Mutations in a nanobody directed at an acylphosphatase

The target is acylphosphatase from a Nitrospirota bacterium, possibly one domain of the full protein.

Target sequence: MEKSRAHIFVSGVVQGVFYRASVVSEADRIGGIAGWGRNLRDGRVEIVCEGDRGKVDKLVTWLWKGPEHAQVTDVEVAWKKATGEFSNFDIRL

Starting nanobody, numbered sequentially along the chain: QVQLVESGGGLVQPGGSLRLSCAASGITIGYNPMGWYRQAPGKQRELVARSVGDEFTQYADSVKGRFTISRDNDKSTVYLQMNSLKPEDTAVYYCNIHRYRTPGGPSRKSWGQGTQVTVSS

Predicted structure:
């Protein structure tokens, strides 16, 4: 089954609220999603992930919610061809 | 071309109800996030309710328990049921949709033209 790749930017109050760690936990809960997330200097969170399209769609839906103290105002998603390069879901600095 | 058309606004007494509709053309709404925002004169546009996929809804604190967002994907329409209306709910109500493009493009937002809701004795 062919994997999908999403390049994602999350805006709002999304840094300093455990957003990236919560993304890792949610990706693990859904299962079959690998990639990374990092904080950007402009205050956004950047995420790149791969998995079955339905699973990645579930993660994107959750990204609008985020952890309790996040205030998400936007989620941008660009879909790309998967490379298969990820084996786990990391936090990058 | 994506167009969103809001309807169902009007004048209603306090305690009354209205049901807003937002019909989308040029797009299948699918799992795209859709929301209702409102703007009263002299105020900033604020989120009222958002529906994301079939798993997550979000409401402004001021409308929780009184307003319900729903969607009908077959009709490409999102609704806002507004009950127990108060004068402070008076505003122009706008719907929007976030469109996720595949492949390659960034998401885009589309907005409707708005529908007036007036709650007055």
């Amino acid at each position: 089954m062919e994997k999908s790749r999403a390049h994602i930017f999350v805006s709002g109050v999304v840094q300093g609220v455990f957003y990236r760690a919560s993304v890792v936990s949610e990706a693990d809960r859904i299962g079959g999603i690998a990639g990374w997330g990092r904080n950007l200097r402009d205050g956004r969170v950047e995420i790149v992930c791969e998995g079955d399209r339905g699973k990645v769609d579930k993660l994107v839906t959750w990204l609008w919610k985020g952890p309790e103290h996040a205030q998400v105002t936007d989620v941008e998603v660009a879909w790309k061809k998967a490379t298969g390069e990820f084996s786990n879901f990391d936090i990058r600095l | 071309q994506v167009q969103l058309v809001e309807s169902g606004g009007g004048l209603v007494q306090p305690g009354g109800s209205l049901r807003l509709s937002c019909a989308a053309s040029g797009i299948t709404i699918g799992y795209n996030p859709m929301g209702w925002y409102r703007q009263a004169p002299g105020k900033q546009r604020e989120l009222v309710a958002r529906s994301v996929g079939d798993e997550f809804t979000q409401y402004a604190d001021s409308v929780k328990g009184r307003f319900t967002i729903s969607r009908d994907n077959d009709k490409s329409t999102v609704y806002l049921q507004m009950n127990s209306l108060k004068p402070e709910d008076t505003a122009v109500y706008y719907c929007n949709i976030h469109r996720y493009r595949t492949p390659g493009g960034p998401s885009r937002k589309s907005w409707g033209q708005g529908t007036q809701v007036t709650v007055s004795s």

All structures here are computed, and every verdict on binding is a prediction from a modeled interface rather than a measurement.

1. Lys109Arg alters a CDR3 residue that forms a salt bridge with the target's Asp74. The predicted effect is neutral, and the starting nanobody remains the working design. The mutant cannot be placed reliably on the target, so its contacts are unknown. Both side chains are long and positively charged, which may make them comparable partners for a carboxylate.

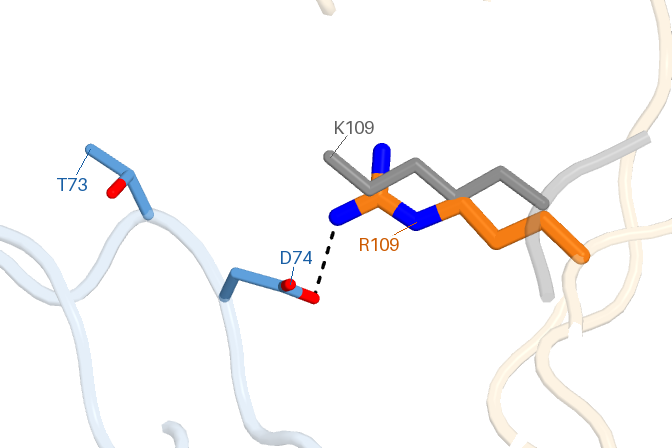
Lys109Arg near the target's Thr73 and Asp74, with the old side chain in gray, the new one in orange and target residues in blue. Throughout, dashed lines are the polar contacts of just the one model drawn; the text counts only contacts that most of the models share.

2. Val52Tyr changes a CDR2 residue that rests against Thr61 and Trp64 on a helix of the target. The mutant is a poorer predicted binder and is set aside. Its position on the target is uncertain, but a plausible explanation is that a long aromatic side chain fits badly where a compact, branched one meets the helix.

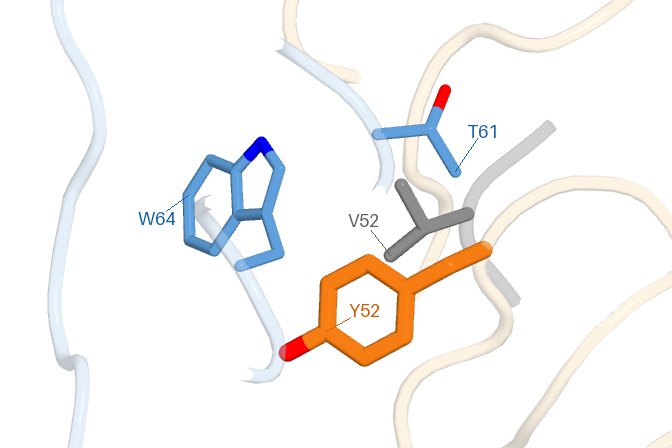
Val52Tyr with the target's Thr61 and Trp64.

3. Arg101Ser replaces a CDR3 arginine that only grazes the target's Val77 and Trp79. Predicted binding is essentially unchanged, and the working design keeps its arginine. No dependable model of the complex emerges. Losing so much side chain, along with its charge, at no apparent cost suggests that the arginine contributes little at this stage.

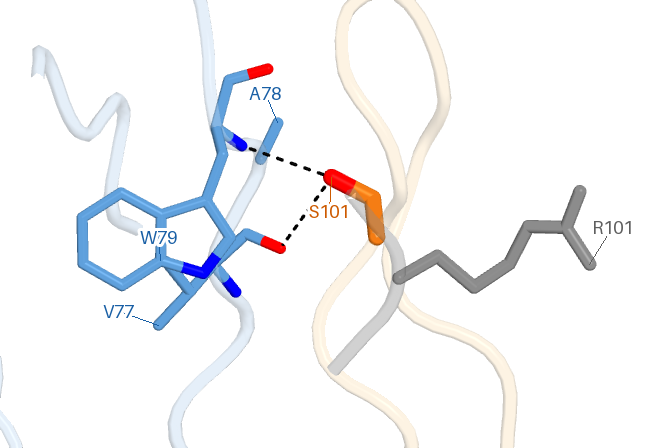
Arg101Ser beside the target's Val77, Ala78 and Trp79.

4. Phe56Tyr adds a hydroxyl group to a CDR2 ring that lies against the target's Trp64 and Lys65. The predicted effect is negligible, so phenylalanine stays. The mutant's binding geometry is unresolved. Either ring could presumably cover the indole and the hydrocarbon part of the lysine, with the hydroxyl adding little.

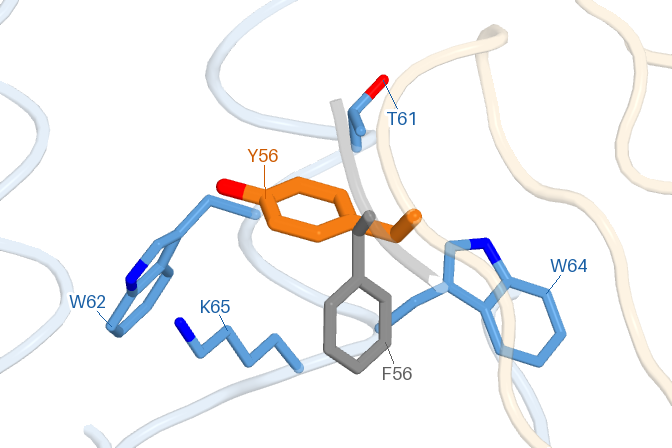
Phe56Tyr with Thr61, Trp62, Trp64 and Lys65 of the target.

5. Arg50Phe and Tyr100Ile are made together. Arg50, in CDR2, leans on the target's Trp64, while Tyr100, in CDR3, contacts the target's Val60 and Val77 and hydrogen-bonds to Trp64 and the backbone of Val75. The predicted effect is negative, and neither mutation is kept. The model settles on no trustworthy arrangement. Both replacements give up polar groups and change shape near Trp64, and either could be responsible.

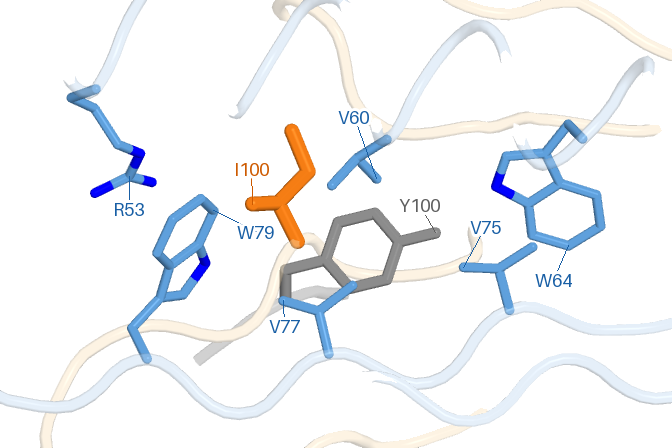
Tyr100Ile, with the mutant overlaid on the earlier complex, among the target's Arg53, Val60, Trp64, Val75, Val77 and Trp79.

6. Gly104Tyr puts a large ring on a CDR3 residue whose backbone hydrogen-bonds to the backbone of the target's Trp79. This mutant is a better predicted binder and becomes the working design. Tyr104 lies against the target's Lys80 and Lys81, and the backbone pairing with Trp79 now falls to the binder's Gly105. The binder's Tyr100 also gains a backbone hydrogen bond to Trp79, while Thr102 loses its close contact with that residue. The loop seems to have shifted, and the gain probably reflects both this adjustment and the ring's contact with the long lysine side chains.

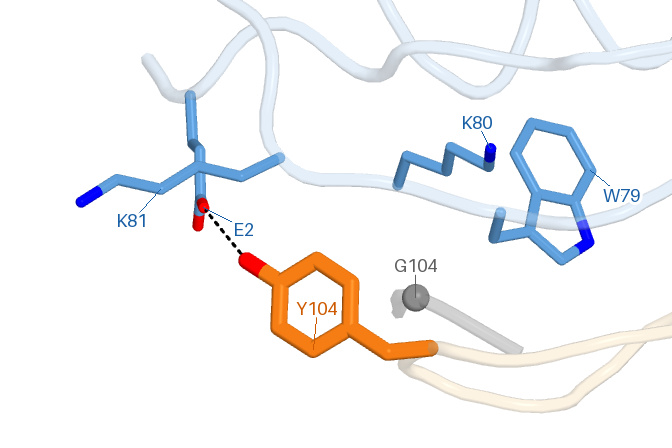
Gly104Tyr, with the earlier binder overlaid on the new complex, near the target's Glu2, Trp79, Lys80 and Lys81.

7. Val52Leu lengthens by one carbon the CDR2 side chain that meets the target's Thr61 and Trp64. The predicted effect is strongly negative, and valine is retained. No reliable placement is found for the mutant. Leucine is as hydrophobic as valine but branches farther from the backbone. Since tyrosine also fares badly here, the position appears to need a short side chain, perhaps specifically one branched at the beta carbon.

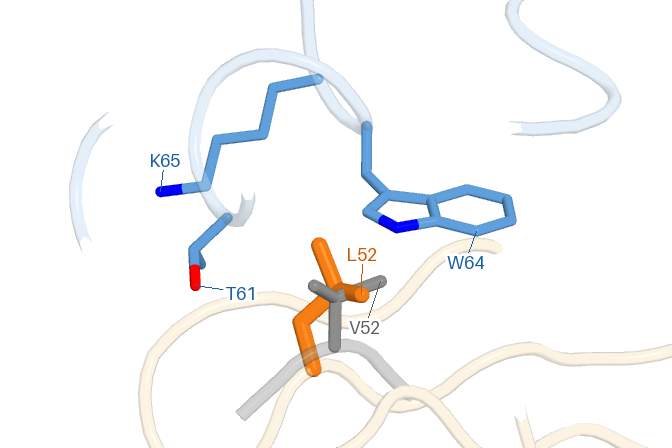
Val52Leu facing the target's Thr61, Trp64 and Lys65.

8. Tyr104Asp exchanges the CDR3 ring lying against the target's Lys80 and Lys81 for a small acid. The result is a poorer predicted binder, so Tyr104 remains. Asp104 makes only a glancing contact with the target's Trp79 and forms no salt bridge with either lysine. With tyrosine ahead of both glycine and aspartate, broad surface contact seems to matter more here than complementary charge.

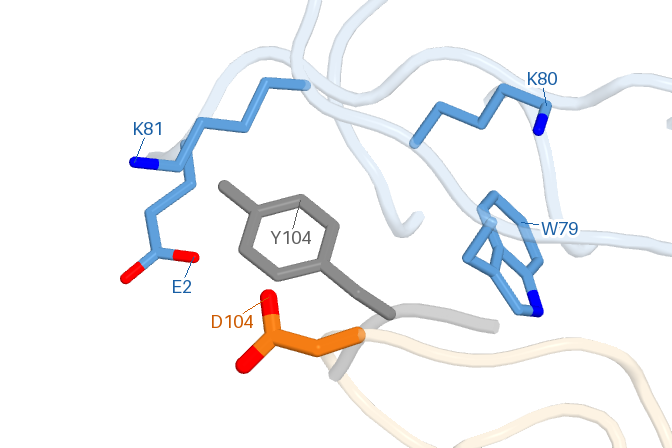
Tyr104Asp with the target's Glu2, Trp79, Lys80 and Lys81.

9. Pro103Met and Gly105Leu change the CDR3 residues on either side of Tyr104. Pro103 brushes the target's Trp79, and Gly105 pairs with it through the backbone. The double mutant is a much poorer predicted binder and is dropped. Its complex is too uncertain to read contacts from. Proline restricts a backbone and glycine permits conformations that other residues resist, so replacing either could disturb the turn that presents the loop to Trp79.

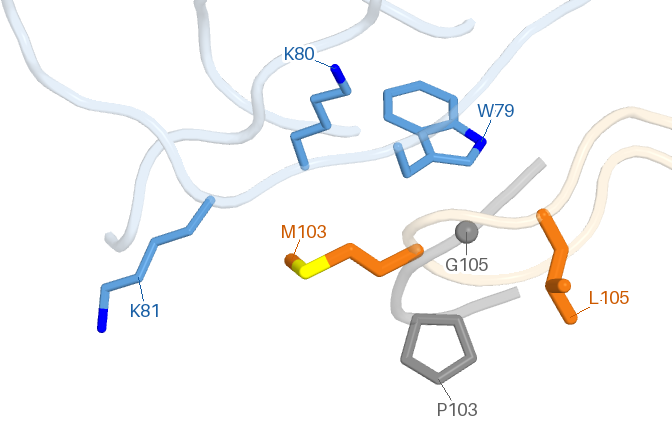
Pro103Met and Gly105Leu near the target's Trp79, Lys80 and Lys81.

10. Thr102Asp is combined with Gly105Tyr, again in CDR3. Thr102 has only marginal contact with the target's Arg53 and Trp79, while Gly105 makes the backbone hydrogen bond to Trp79. For this pair the predicted effect is negative, and the working design stands. The mutant has no well-defined position on the target. Both mutants that enlarge Gly105 lose ground, consistent with a need for glycine, although each carries a second mutation that could account for the loss.

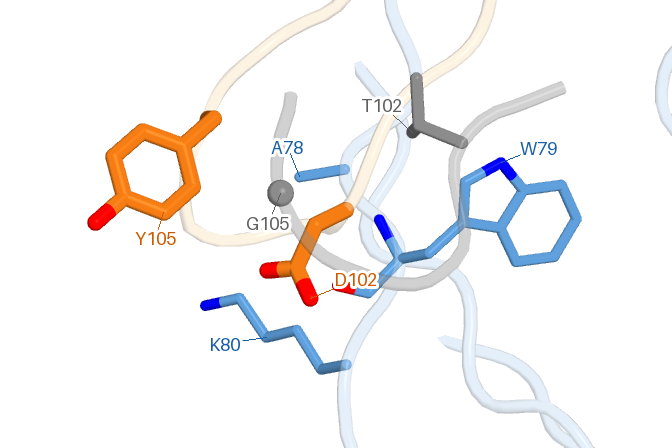
Thr102Asp and Gly105Tyr, with the mutant overlaid on the earlier complex, beside the target's Ala78, Trp79 and Lys80.

11. Pro33Val, in CDR1, accompanies Tyr100Met, in CDR3. Pro33 touches the target's Trp64. Tyr100 contacts the target's Val60 and Val77, hydrogen-bonds to Trp64 and the Val75 backbone, and uses its own backbone to bond to Arg53 and Trp79. Together the mutations give a much better predicted binder, which becomes the working design.

Val33 still meets Trp64, and Met100 nestles against Trp64, Val75 and Val77, keeping only the Trp79 hydrogen bond. The binder's Gln58 and His98 gain hydrogen bonds to the target backbone at Trp64 and Val75, respectively. Its Arg101 reaches the target's Asp57, while Val52 loses contact with Thr61. A flexible, unbranched methionine may suit the hydrophobic patch between helix and strand, leaving the Val75 backbone free for His98, but the credit cannot be divided between the two mutations.

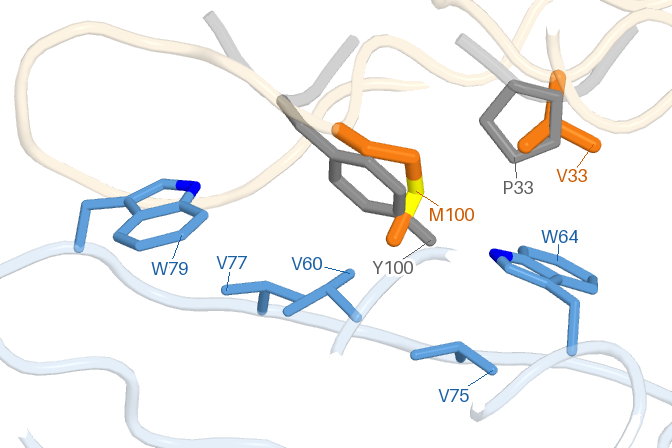
Pro33Val and Tyr100Met with the target's Val60, Trp64, Val75, Val77 and Trp79.

12. His98Lys replaces a CDR3 histidine that touches the target's Trp64 and hydrogen-bonds to the backbone of Val75. The predicted effect is negative, and histidine is kept. Lys98 preserves both interactions and adds a salt bridge with the target's Asp74, and the binder's Tyr104 gains a hydrogen bond to the target's Glu2. The contacts therefore do not explain the loss. Possibly a flexible, charged side chain costs more to immobilize and strip of water than a compact ring does.

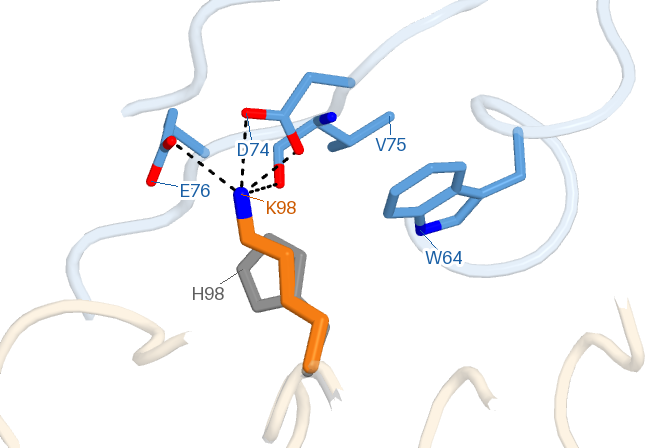
His98Lys among the target's Trp64, Asp74, Val75 and Glu76.

13. Gln58His alters a CDR2 residue that hydrogen-bonds to the backbone of the target's Trp64. The mutant is neither a better nor a poorer predicted binder, and glutamine stays. His58 lacks the hydrogen bond and only skims the target's Trp64 and Lys65. The bond is probably worth little, as is common when water can readily take a partner's place.

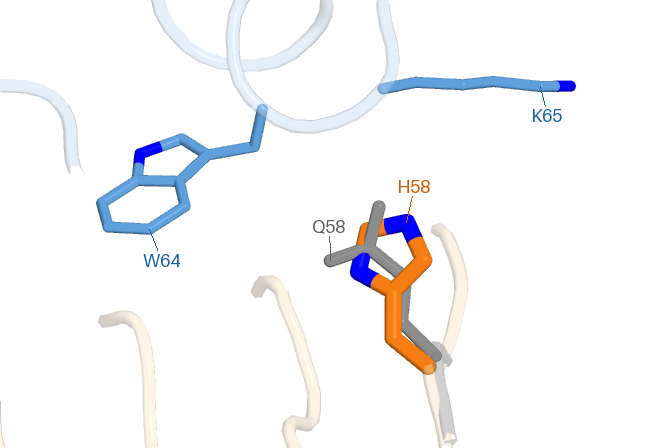
Gln58His next to the target's Trp64 and Lys65.

14. Arg50Ile, in CDR2, is paired with Ser107Thr, in CDR3. Arg50 lies against the target's Trp64 and now hydrogen-bonds to the backbone of Val72 and Thr73. Ser107 touches the target's Val77 and bonds to its backbone through both main chain and side chain. The predicted effect is strongly negative, and both mutations are discarded.

Thr107 retains the serine's interactions, whereas Ile50 keeps only the Trp64 contact. The binder also loses the hydrogen bonds from Gln58 and His98 and the contact of Met100 with Trp64. New contacts, from its Tyr37 and Leu47 to the target's Thr73 and from its Asp61 to the target's Gln71, suggest that the nanobody has shifted. Loss of the arginine's hydrogen bonds is a likely cause, though the threonine may also contribute.

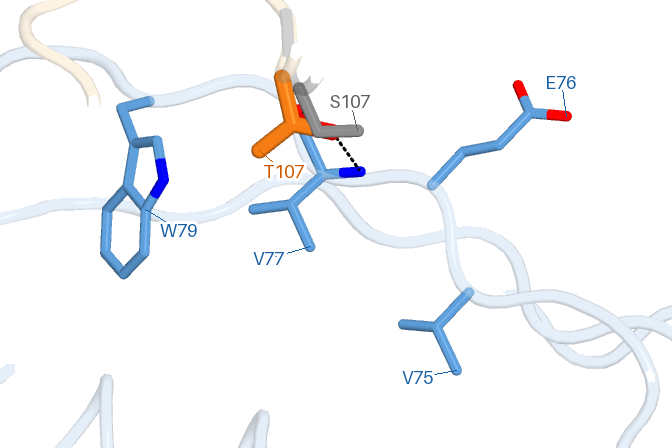
Ser107Thr along the target's Val75, Glu76, Val77 and Trp79.

15. Val33Ile adds one carbon to the CDR1 side chain touching the target's Trp64. This yields a poorer predicted binder, so Val33 is retained. Ile33 still reaches Trp64, but the binder's His98 loses its hydrogen bond to the target's Val75 backbone. The extra bulk may crowd the residues gathered around the tryptophan and nudge the histidine out of line.

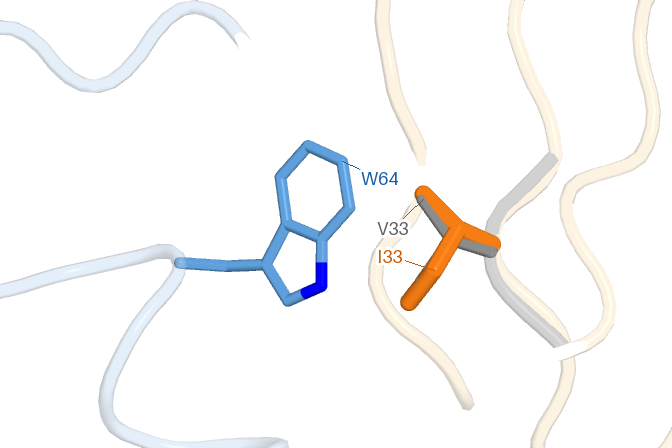
Val33Ile against the target's Trp64.

16. Thr102Pro changes a CDR3 residue whose backbone now hydrogen-bonds to the target's Arg53. The predicted effect is positive, and the mutant becomes the working design. Pro102 keeps that bond and settles against the target's Trp79, which the binder's Tyr104 now contacts too. The binder's Arg101 gains a backbone hydrogen bond to Arg53 and a salt bridge with the target's Asp57. Proline probably offers a good surface to the indole while holding the loop in a shape that helps its neighbors engage.

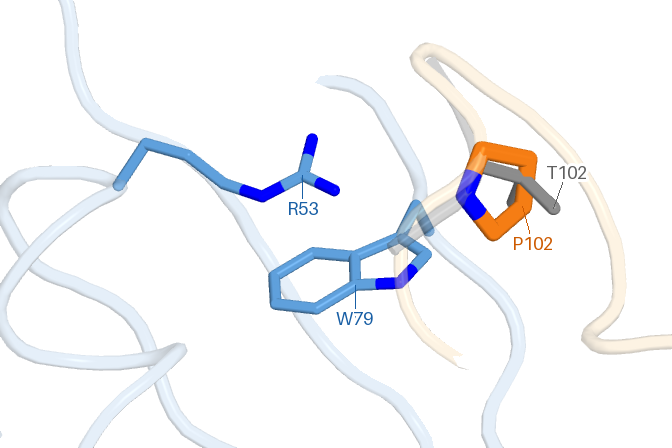
Thr102Pro with the target's Arg53 and Trp79.

17. Pro106Ser and Ser107His alter adjacent CDR3 residues. Pro106 lightly touches the target's Val77 and Ala78, while Ser107 lies against Val77 and hydrogen-bonds to its backbone. The mutant is a poorer predicted binder and is not adopted. Neither new residue keeps a lasting contact with the target. The binder's Arg50 loses its bond to Thr73, and Met100 trades Trp64 and Val75 for Val60. New contacts from the binder's Phe56 to Thr61 and His98 to Asp74 evidently do not compensate. This stretch seems to have pulled away from the target strand, through the loss of proline's rigidity, the bulk of histidine, or both.

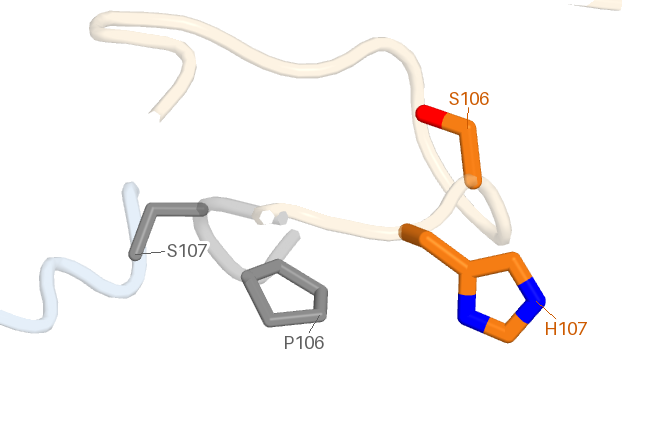
Pro106Ser and Ser107His, with the earlier binder overlaid on the new complex and no target residue near enough to be drawn.

The best design overall is the mutant from paragraph 16, carrying Pro33Val, Tyr100Met, Thr102Pro and Gly104Tyr. It is a much better predicted binder than the starting nanobody, and its interface is modeled with confidence.

Final sequence: QVQLVESGGGLVQPGGSLRLSCAASGITIGYNVMGWYRQAPGKQRELVARSVGDEFTQYADSVKGRFTISRDNDKSTVYLQMNSLKPEDTAVYYCNIHRMRPPYGPSRKSWGQGTQVTVSS

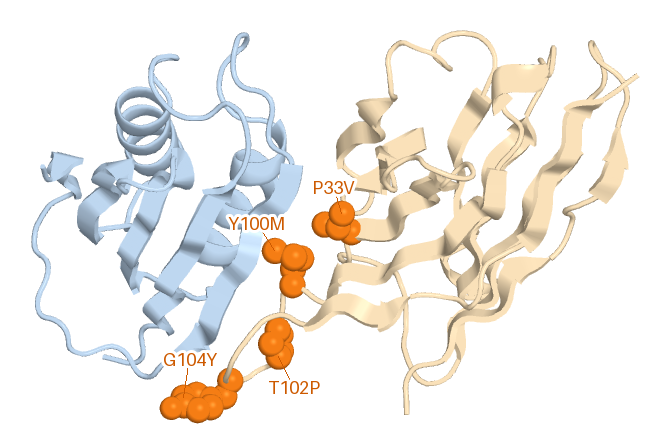
The whole final complex, with the target in pale blue, the binder in pale orange and the side chains that differ from the start as orange spheres.

The predictions favor a binder that surrounds the target's helical Trp64 with closely fitting side chains. In this nanobody that means valines at 33 and 52, an aromatic ring at 56, histidine at 98 and methionine at 100, which also reaches the target's Val75. Arginine at 50 adds a hydrogen bond to the target's Thr73 backbone, though its value and that of Met100 are seen only in double mutants.

They also favor a CDR3 that follows the neighboring target strand, with His98, Ser107 and Gly105 hydrogen-bonding to the backbone of Val75, Val77 and Trp79, respectively. Proline at 102 and tyrosine at 104 cover the target's Trp79, and the tyrosine extends to Lys80. Positive side chains at 101 and 109 meet the target's Asp57 and Asp74, while position 58 accepts glutamine or histidine.

The predictions disfavor side chains larger than valine at 33 and 52, and charges such as Lys98 or Asp104 in place of a ring, even with an opposite charge nearby. On the less direct evidence of paired mutations, they also argue against hydrophobic replacements for Arg50 and against disturbing Pro103, Gly105, Pro106 and Ser107, which appear to hold the loop against the target strand.